# Fitting a helical minibinder to an ArsR family regulator

The site on this ArsR family transcriptional regulator poses a mixed chemical problem. Its strands expose aromatic side chains beside backbone groups that can take hydrogen bonds, while the flanking helices present both greasy and charged residues. A 64-residue helical binder has to cover the nonpolar surface without leaving polar groups stranded.

Target sequence: MTTIDPGDHEARLARLEAAVFARPADDDTTTERPDDVPSAAAAGDADTFWALRGLQQRTAELEHGAVLFTGSVVAGGGPVQWQYARATDDLLALGDDPDAAESAGSGPLATAASRLAAIGSPVRLQLLLAVANGTSALADLGELDGIGTTGQVYHHVRVLTAAGWLQPAGRGRVAVPPMRLVPLLVAVAAME

Starting binder: GPTAEDIAEIIKATVERLEREGKPFNALQPEAMKAAGEKFPELTENELWLLYQRGMAKFRASQQ

Predicted structure:
């Protein structure tokens, strides 16, 4: 186990940001070249899998590895950067938690299932992606082709809000919480 | 030693501070990671990274 001096702390954080956040356009004040980044000459084939290699390096002590997703996106609400990782064992254990079985409908597995169910409707997914793309006023959402009546739009917004995919953003407006935008896009990409 | 709950509290405090200061969402993870590293300098880079991810998972669960 390597002990890091306080003076090396900022360099360590910069390397983590480079490995995890992948923000070439947003990082105009911090160099993306910490000492651990491979050289340009070595980077040909290595750069193709930089995210995978970075994950493997960070999780070398995990017997069963981890899942990582990250995004550096510009959508209707502006730039959002997010990274999130879970150990494989922690995710798989969601199915085995004895307390979750006794608390059916209220535990972390039930919450994840409820969030998935909320976007498992083509109409709700269309609405949610329109909000992510910048359509924030409920009146404008009601005008989307195929979206349904005003009452149906209100119902879909309530379902999505209860599941955490939308939040209020002023009178008559909704937004995707920034912490949910990258997960939403990852979920859509994963389902294609 | 440091726990995922300790990290979740640091993340929560960082969110509250950034909101008071009017700072953008994209500052959250870099500043929370910096704060976690400063509070627990005994952790290696990999230990801090892994604990941070577990702390973020706990923080997200508390946000509903």

All structures and effects described here are predicted, and none comes from a binding measurement. Each round applies mutations to the parent, the best binder up to that point.

## Round 1: Q29E+P30H

In the binder's second helix, Gln29 rests against target Trp82 and hydrogen-bonds to the backbone of Gln83, while Pro30 has no lasting contact. With Q29E+P30H, predicted binding comes out far weaker than for the parent, which stays.

No reliable bound arrangement emerges. Glutamate lacks glutamine's hydrogen-bond donor and brings charge to an aromatic surface, but replacing the proline could also be responsible.

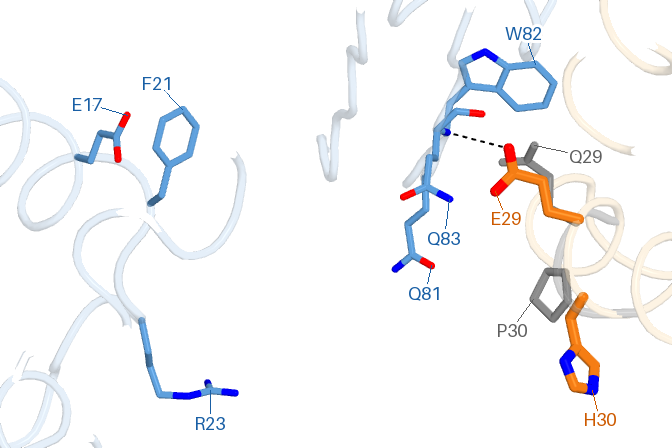
Q29E+P30H near target Gln81, Trp82 and Gln83, with old side chains gray, new ones orange and target residues blue. Each close-up shows one of several predicted models, with close polar atoms joined by dashes; the description keeps to bonds found in a majority of the models.

## Round 2: K34R+W49F

Lys34 makes no regular contact, whereas Trp49, in the third helix, lies against target Arg58 and Ala85. For this binder, K34R+W49F is predicted to be about neutral, and the parent is retained.

Arg34 remains uninvolved, and Phe49 keeps the same partners. A smaller aromatic ring seems sufficient here.

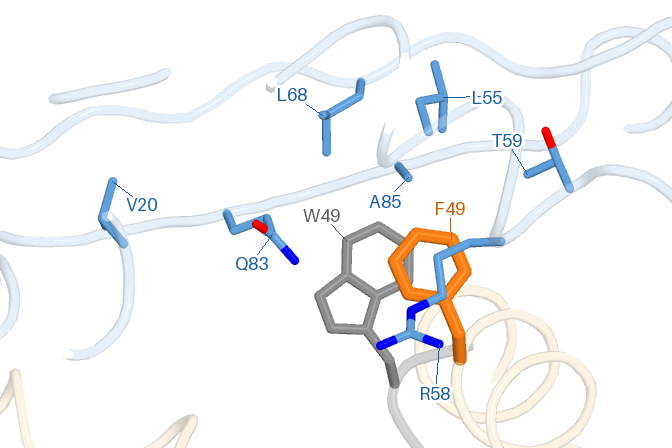
W49F with target Leu55, Arg58, Thr59 and Ala85.

## Round 3: F25L+P30E

Phe25, in the second helix, sits in a nonpolar patch formed by target Val80, Trp82, Pro178 and Met179. Pro30 has no regular partner. Against the parent, F25L+P30E is computed to bind far worse and is dropped.

The binder cannot be placed with confidence. Leucine may fill the patch less well than a flat ring, although losing Pro30, as in round 1, is another explanation.

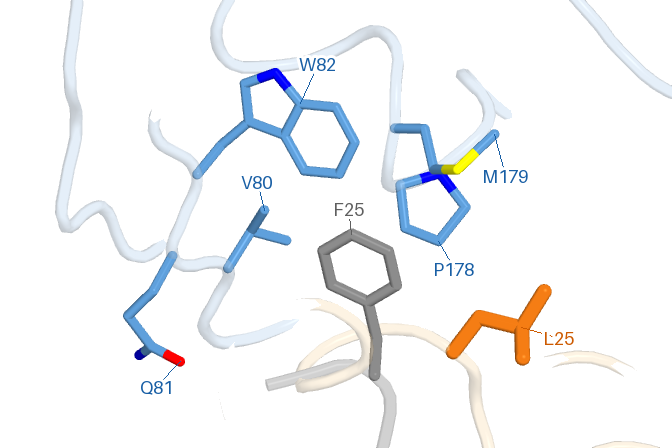
F25L beside target Val80, Trp82, Pro178 and Met179.

## Round 4: L48I+M56E

Both positions lie in the third helix, where Leu48 has no stable contact and Met56 covers target Trp82 and Tyr84. Following L48I+M56E, the binder is expected to bind less tightly, so the parent stands.

Ile48 still has no partner, and Glu56 only grazes target Trp82 and Gln83. A carboxylate is probably a poor cover for aromatic rings, and a new hydrogen bond from the binder's Gln63 backbone to target Arg115 does not make up the difference.

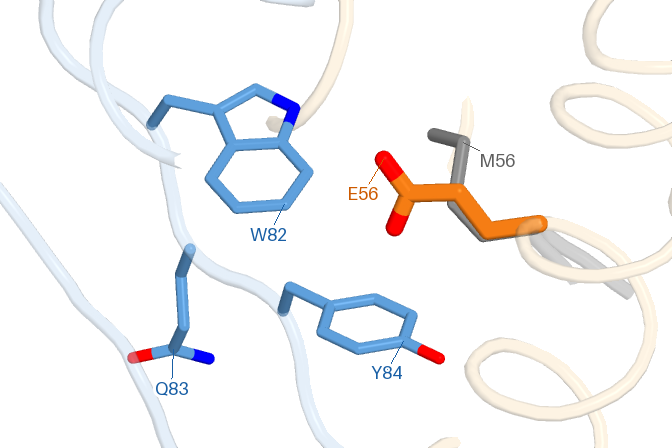
M56E next to target Trp82, Gln83 and Tyr84.

## Round 5: E38D+F59Y

Glu38 lies outside the interface, and Phe59, late in the third helix, leans on target Met179. With E38D+F59Y, modelled binding is about equal to the parent's, and neither mutation is kept.

Asp38 finds no partner, while Tyr59 preserves the methionine contact. The added hydroxyl appears to be tolerated.

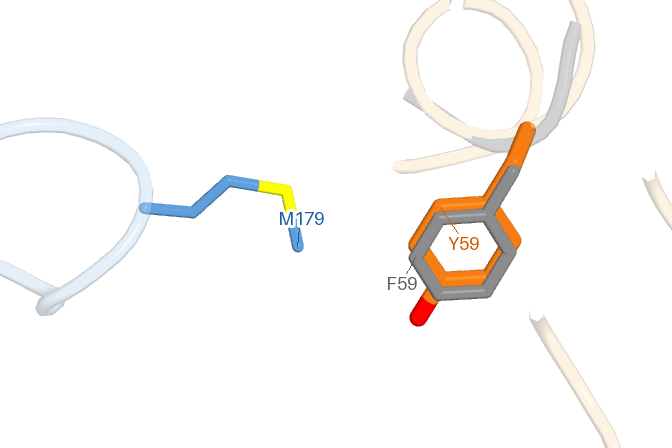
F59Y alongside target Met179.

## Round 6: Q53N+A61F

Gln53 touches target Ala85 and hydrogen-bonds to its backbone. Ala61, near the end of the same helix, has no consistent contact. Q53N+A61F helps predicted binding, and this variant becomes the parent.

Asn53 keeps both interactions, and Phe61 reaches target Pro108 and Thr111. The backbones of binder Arg60 and Gln63 gain hydrogen bonds to target Arg115, while binder Asn46 loses its bond to the target's Gln57 backbone. The extra surface covered by Phe61 is a plausible cause, though neither mutation is tested alone.

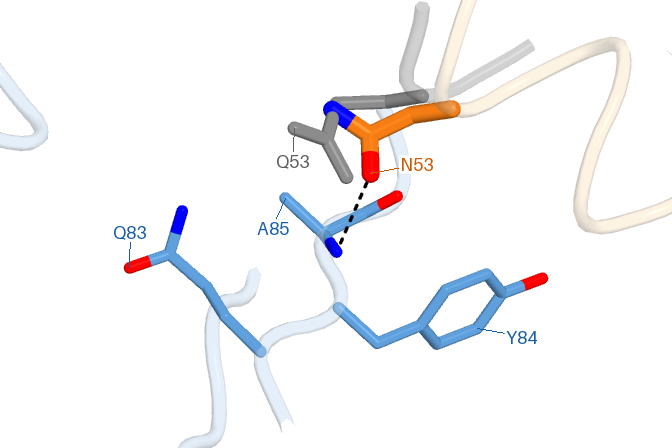
Q53N beside target Gln83, Tyr84 and Ala85.

## Round 7: A27D+R60L

Ala27 does not engage the target. Arg60 lies against target Tyr84 and bonds through its backbone to Arg115, but it also sits near the like charge of target Arg180. Relative to the parent, A27D+R60L is computed to bind better, and both mutations carry forward.

Asp27 makes no regular contact, while Leu60 nestles among target Trp82, Tyr84 and Met179. Binder Asn46 regains its bond to target Gln57, and binder Trp49 and Phe61 extend to target Leu55 and Gly107, respectively. Trading repulsion for nonpolar contact at position 60 is the likeliest reason.

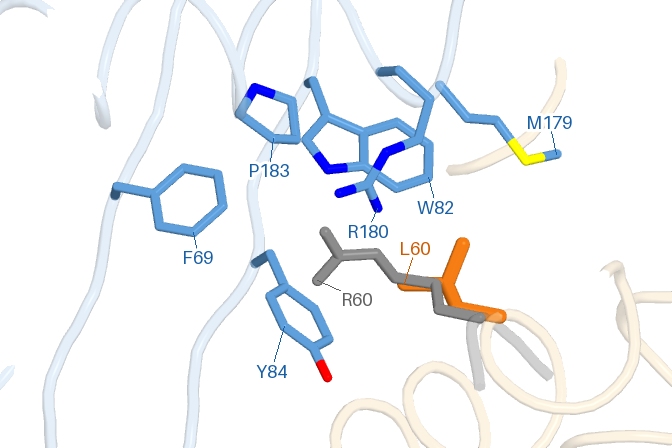
R60L among target Trp82, Tyr84, Met179 and Arg180.

## Round 8: F25K+M56A

Phe25 and Met56 both touch target Trp82, with Phe25 also meeting Val80, Pro178 and Met179, and Met56 meeting Tyr84. Following F25K+M56A, the binder is expected to hold the target far less tightly, and the parent remains.

No dependable complex forms in the model. Lysine brings charge to a greasy patch and alanine removes most of a nonpolar side chain, so either could contribute.

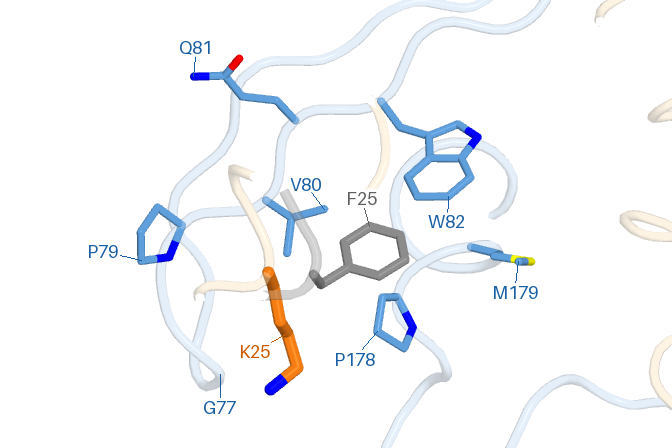
F25K near target Val80, Trp82, Pro178 and Met179.

## Round 9: K12L+L60M

Lys12, in the first helix, has no regular target partner, and Leu60 contacts target Trp82, Tyr84 and Met179. With K12L+L60M, predicted binding comes out weaker, and the variant is set aside.

Leu12 stays out of contact. Met60 keeps leucine's partners and adds a bond from its backbone to target Arg180, while binder Gln64 loses a hydrogen bond to target Thr111. These small shifts do not clearly explain the decline.

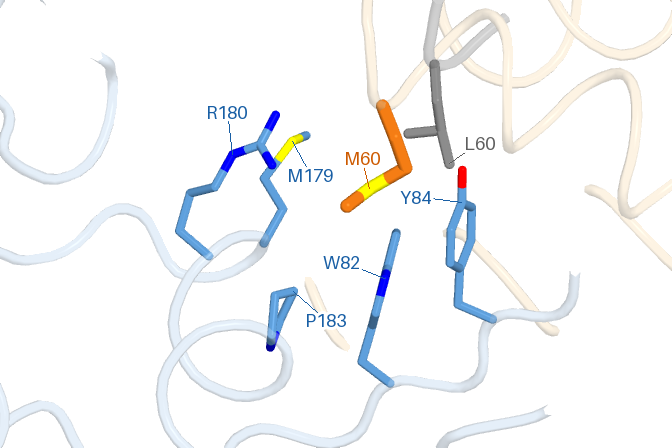
L60M near target Trp82, Tyr84, Met179 and Arg180, with the old binder overlaid on the new pose.

## Round 10: F25H+F59I

Phe25 occupies the patch of target Val80, Trp82, Pro178 and Met179, and Phe59 touches the same methionine. For this binder, F25H+F59I is predicted to hinder binding severely, so the parent is unchanged.

The binder's placement becomes uncertain. Histidine retains a ring but is smaller and more polar, and β-branched isoleucine suits a helix less well than many nonpolar residues. Their effects cannot be separated.

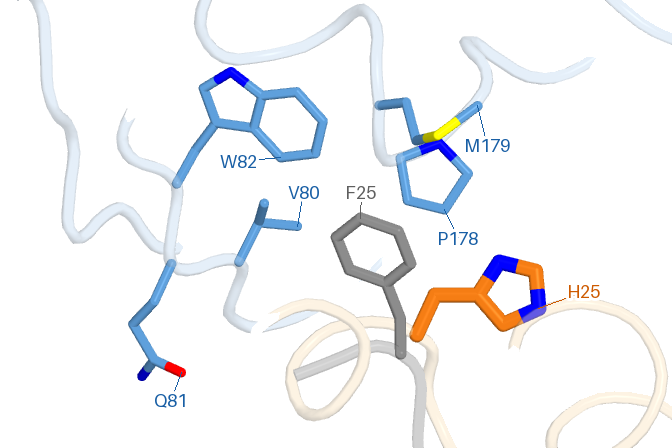
F25H with target Val80, Trp82, Pro178 and Met179.

## Round 11: L50V+L60M

Leu50 meets Leu62 in a target loop, and Leu60 contacts target Trp82, Tyr84 and Met179. In computed binding, L50V+L60M is roughly equivalent to the parent, which stays.

Val50 still reaches Leu62, and Met60 keeps the aromatic contacts but not Met179. Binder Glu47 comes near the like-charged target Glu61. Methionine at position 60 thus looks tolerable, suggesting that the round 9 decline involves K12L or that particular pairing.

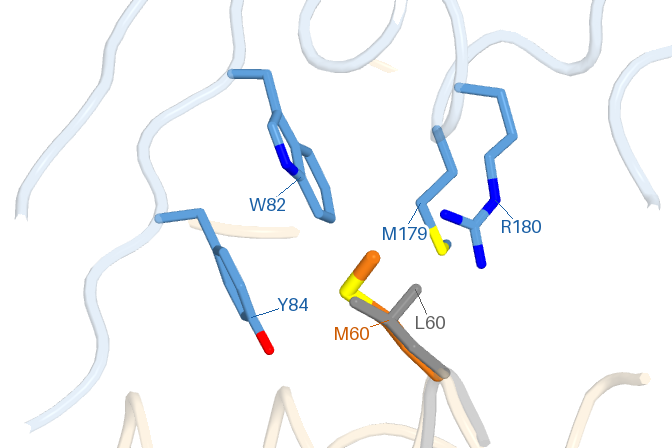
L60M beside target Trp82, Tyr84, Met179 and Arg180.

## Round 12: E45D+L50V

Early in the third helix, Glu45 forms a salt bridge with target Arg58, and Leu50 touches target Leu62. Following E45D+L50V, the binder is expected to bind about as tightly as the parent and does not replace it.

Asp45 bonds to Arg58 through its backbone instead, and Val50 keeps its partner. Binder Glu47 again approaches target Glu61, and binder Leu60 loses target Met179. The salt bridge appears dispensable, perhaps because water competes for it.

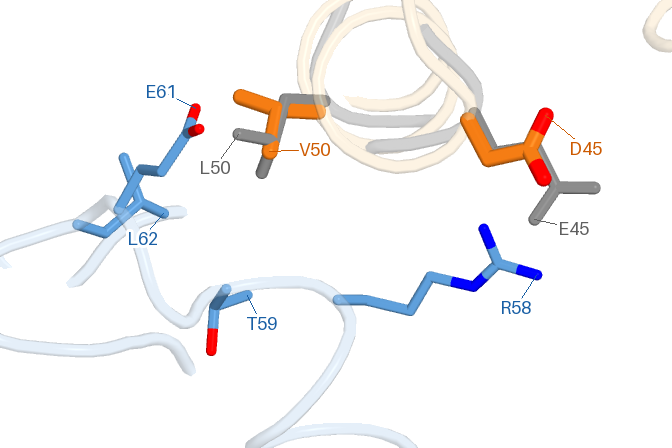
E45D+L50V with target Arg58, Thr59, Glu61 and Leu62.

## Round 13: F25A+N53T

Phe25 spans target Val80, Trp82, Pro178 and Met179, while Asn53 hydrogen-bonds to the backbone of target Ala85. With F25A+N53T, modelled binding comes out far weaker, and the parent is kept.

Ala25 reaches only Pro178, and Thr53 touches Ala85 without the hydrogen bond. The binder shifts, bringing its Leu28 onto target Met179 in place of Leu60, and its Asn46 and Gln64 lose their bonds to target Gln57 and Thr111. Losing the ring and the amide together probably loosens the fit.

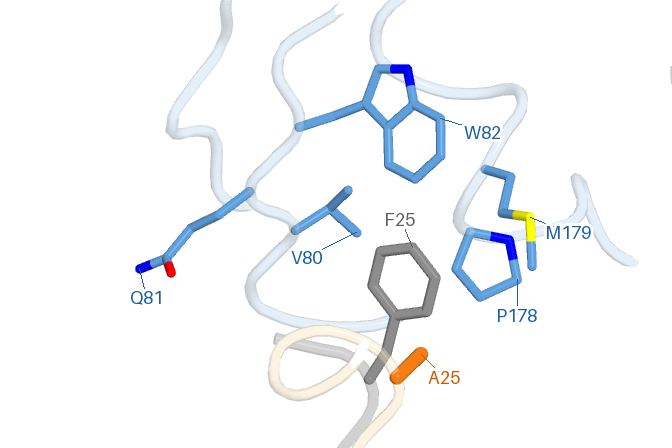
F25A facing target Val80, Trp82, Pro178 and Met179.

## Round 14: E9Q+M33Y

Neither Glu9, in the first helix, nor Met33, in the second, has a regular target contact. E9Q+M33Y helps predicted binding and gives the new parent.

Gln9 remains uninvolved, and Tyr33 only brushes target Arg58. Binder Glu45 loses its salt bridge to that arginine, and binder Leu60 loses target Met179. The contacts do not explain the gain.

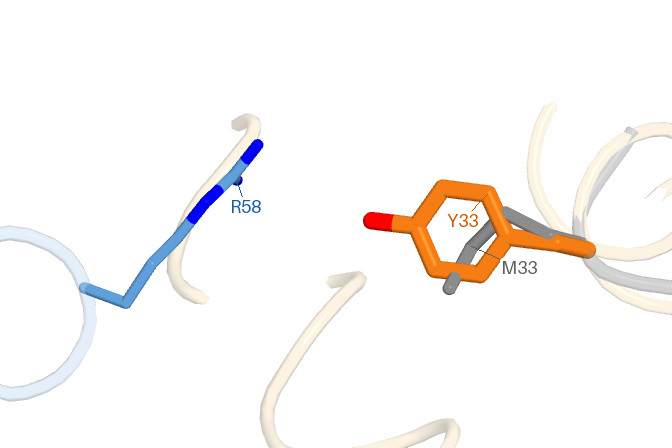
M33Y near target Arg58.

## Round 15: L50R+R54L

Leu50 lies against target Leu62, and Arg54, a helical turn away, forms a salt bridge with target Asp90. Compared with the parent, L50R+R54L is computed to bind worse and is not adopted.

Arg50 keeps Leu62 and forms a salt bridge with target Glu61, and binder Ala57 gains target Tyr84. Leu54 merely skims target Glu17 and Asp90. The new charge pair may be worth less than the one it replaces.

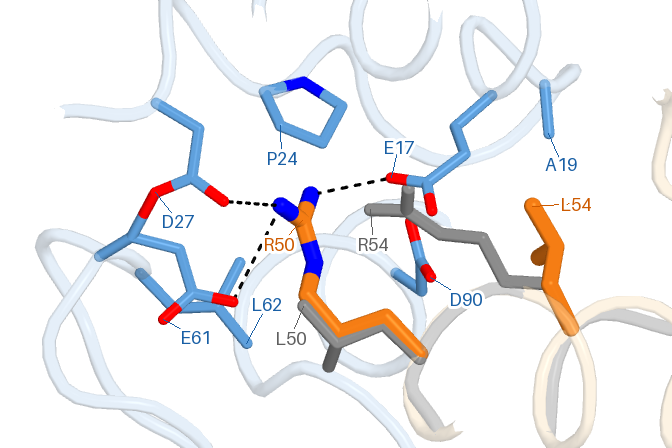
L50R+R54L near target Glu17, Glu61, Leu62 and Asp90, with the old binder overlaid on the new pose.

## What the target wants

The best design is the round 14 variant, E9Q+A27D+M33Y+Q53N+R60L+A61F. It is predicted to bind far better than the starting binder, with a confidently modelled interface.

Final binder: GPTAEDIAQIIKATVERLEREGKPFNDLQPEAYKAAGEKFPELTENELWLLYNRGMAKFLFSQQ

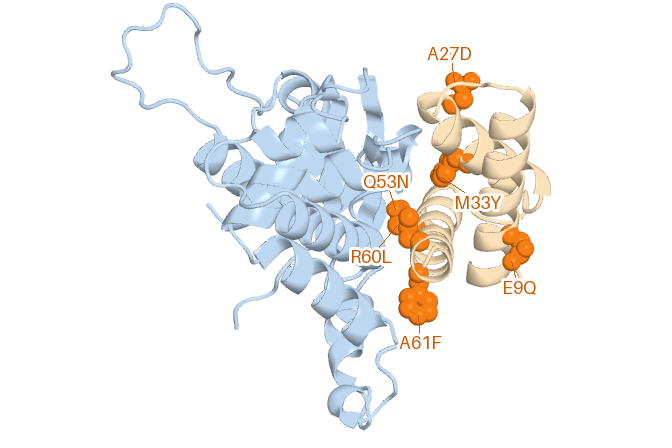
The final complex, with the target pale blue, the binder pale orange and side chains that differ from the start as orange spheres.

The predictions favor nonpolar cover around target Trp82. That means binder Phe25 against target Val80, Trp82, Pro178 and Met179, with binder Met56 and Leu60 over target Trp82 and Tyr84. Every variant replacing Phe25 fares far worse, although each also carries a second mutation.

They also favor amide side chains along the target backbone: binder Asn26 at target Pro79 and Gln81, Gln29 at Gln83, Asn46 at Gln57, and Asn53 at Ala85. Toward the edges, the preferred design has Phe61 against target Gly107, Pro108 and Thr111, Gln64 bonded to target Thr111, and Arg54 paired with target Asp90.

There is latitude for phenylalanine at binder position 49, valine at 50, tyrosine at 59 and aspartate at 45. The predictions argue against charge at binder positions 25, 29, 56 and 60, against shrinking Phe25 or Met56, and, more tentatively, against replacing Pro30 or Arg54.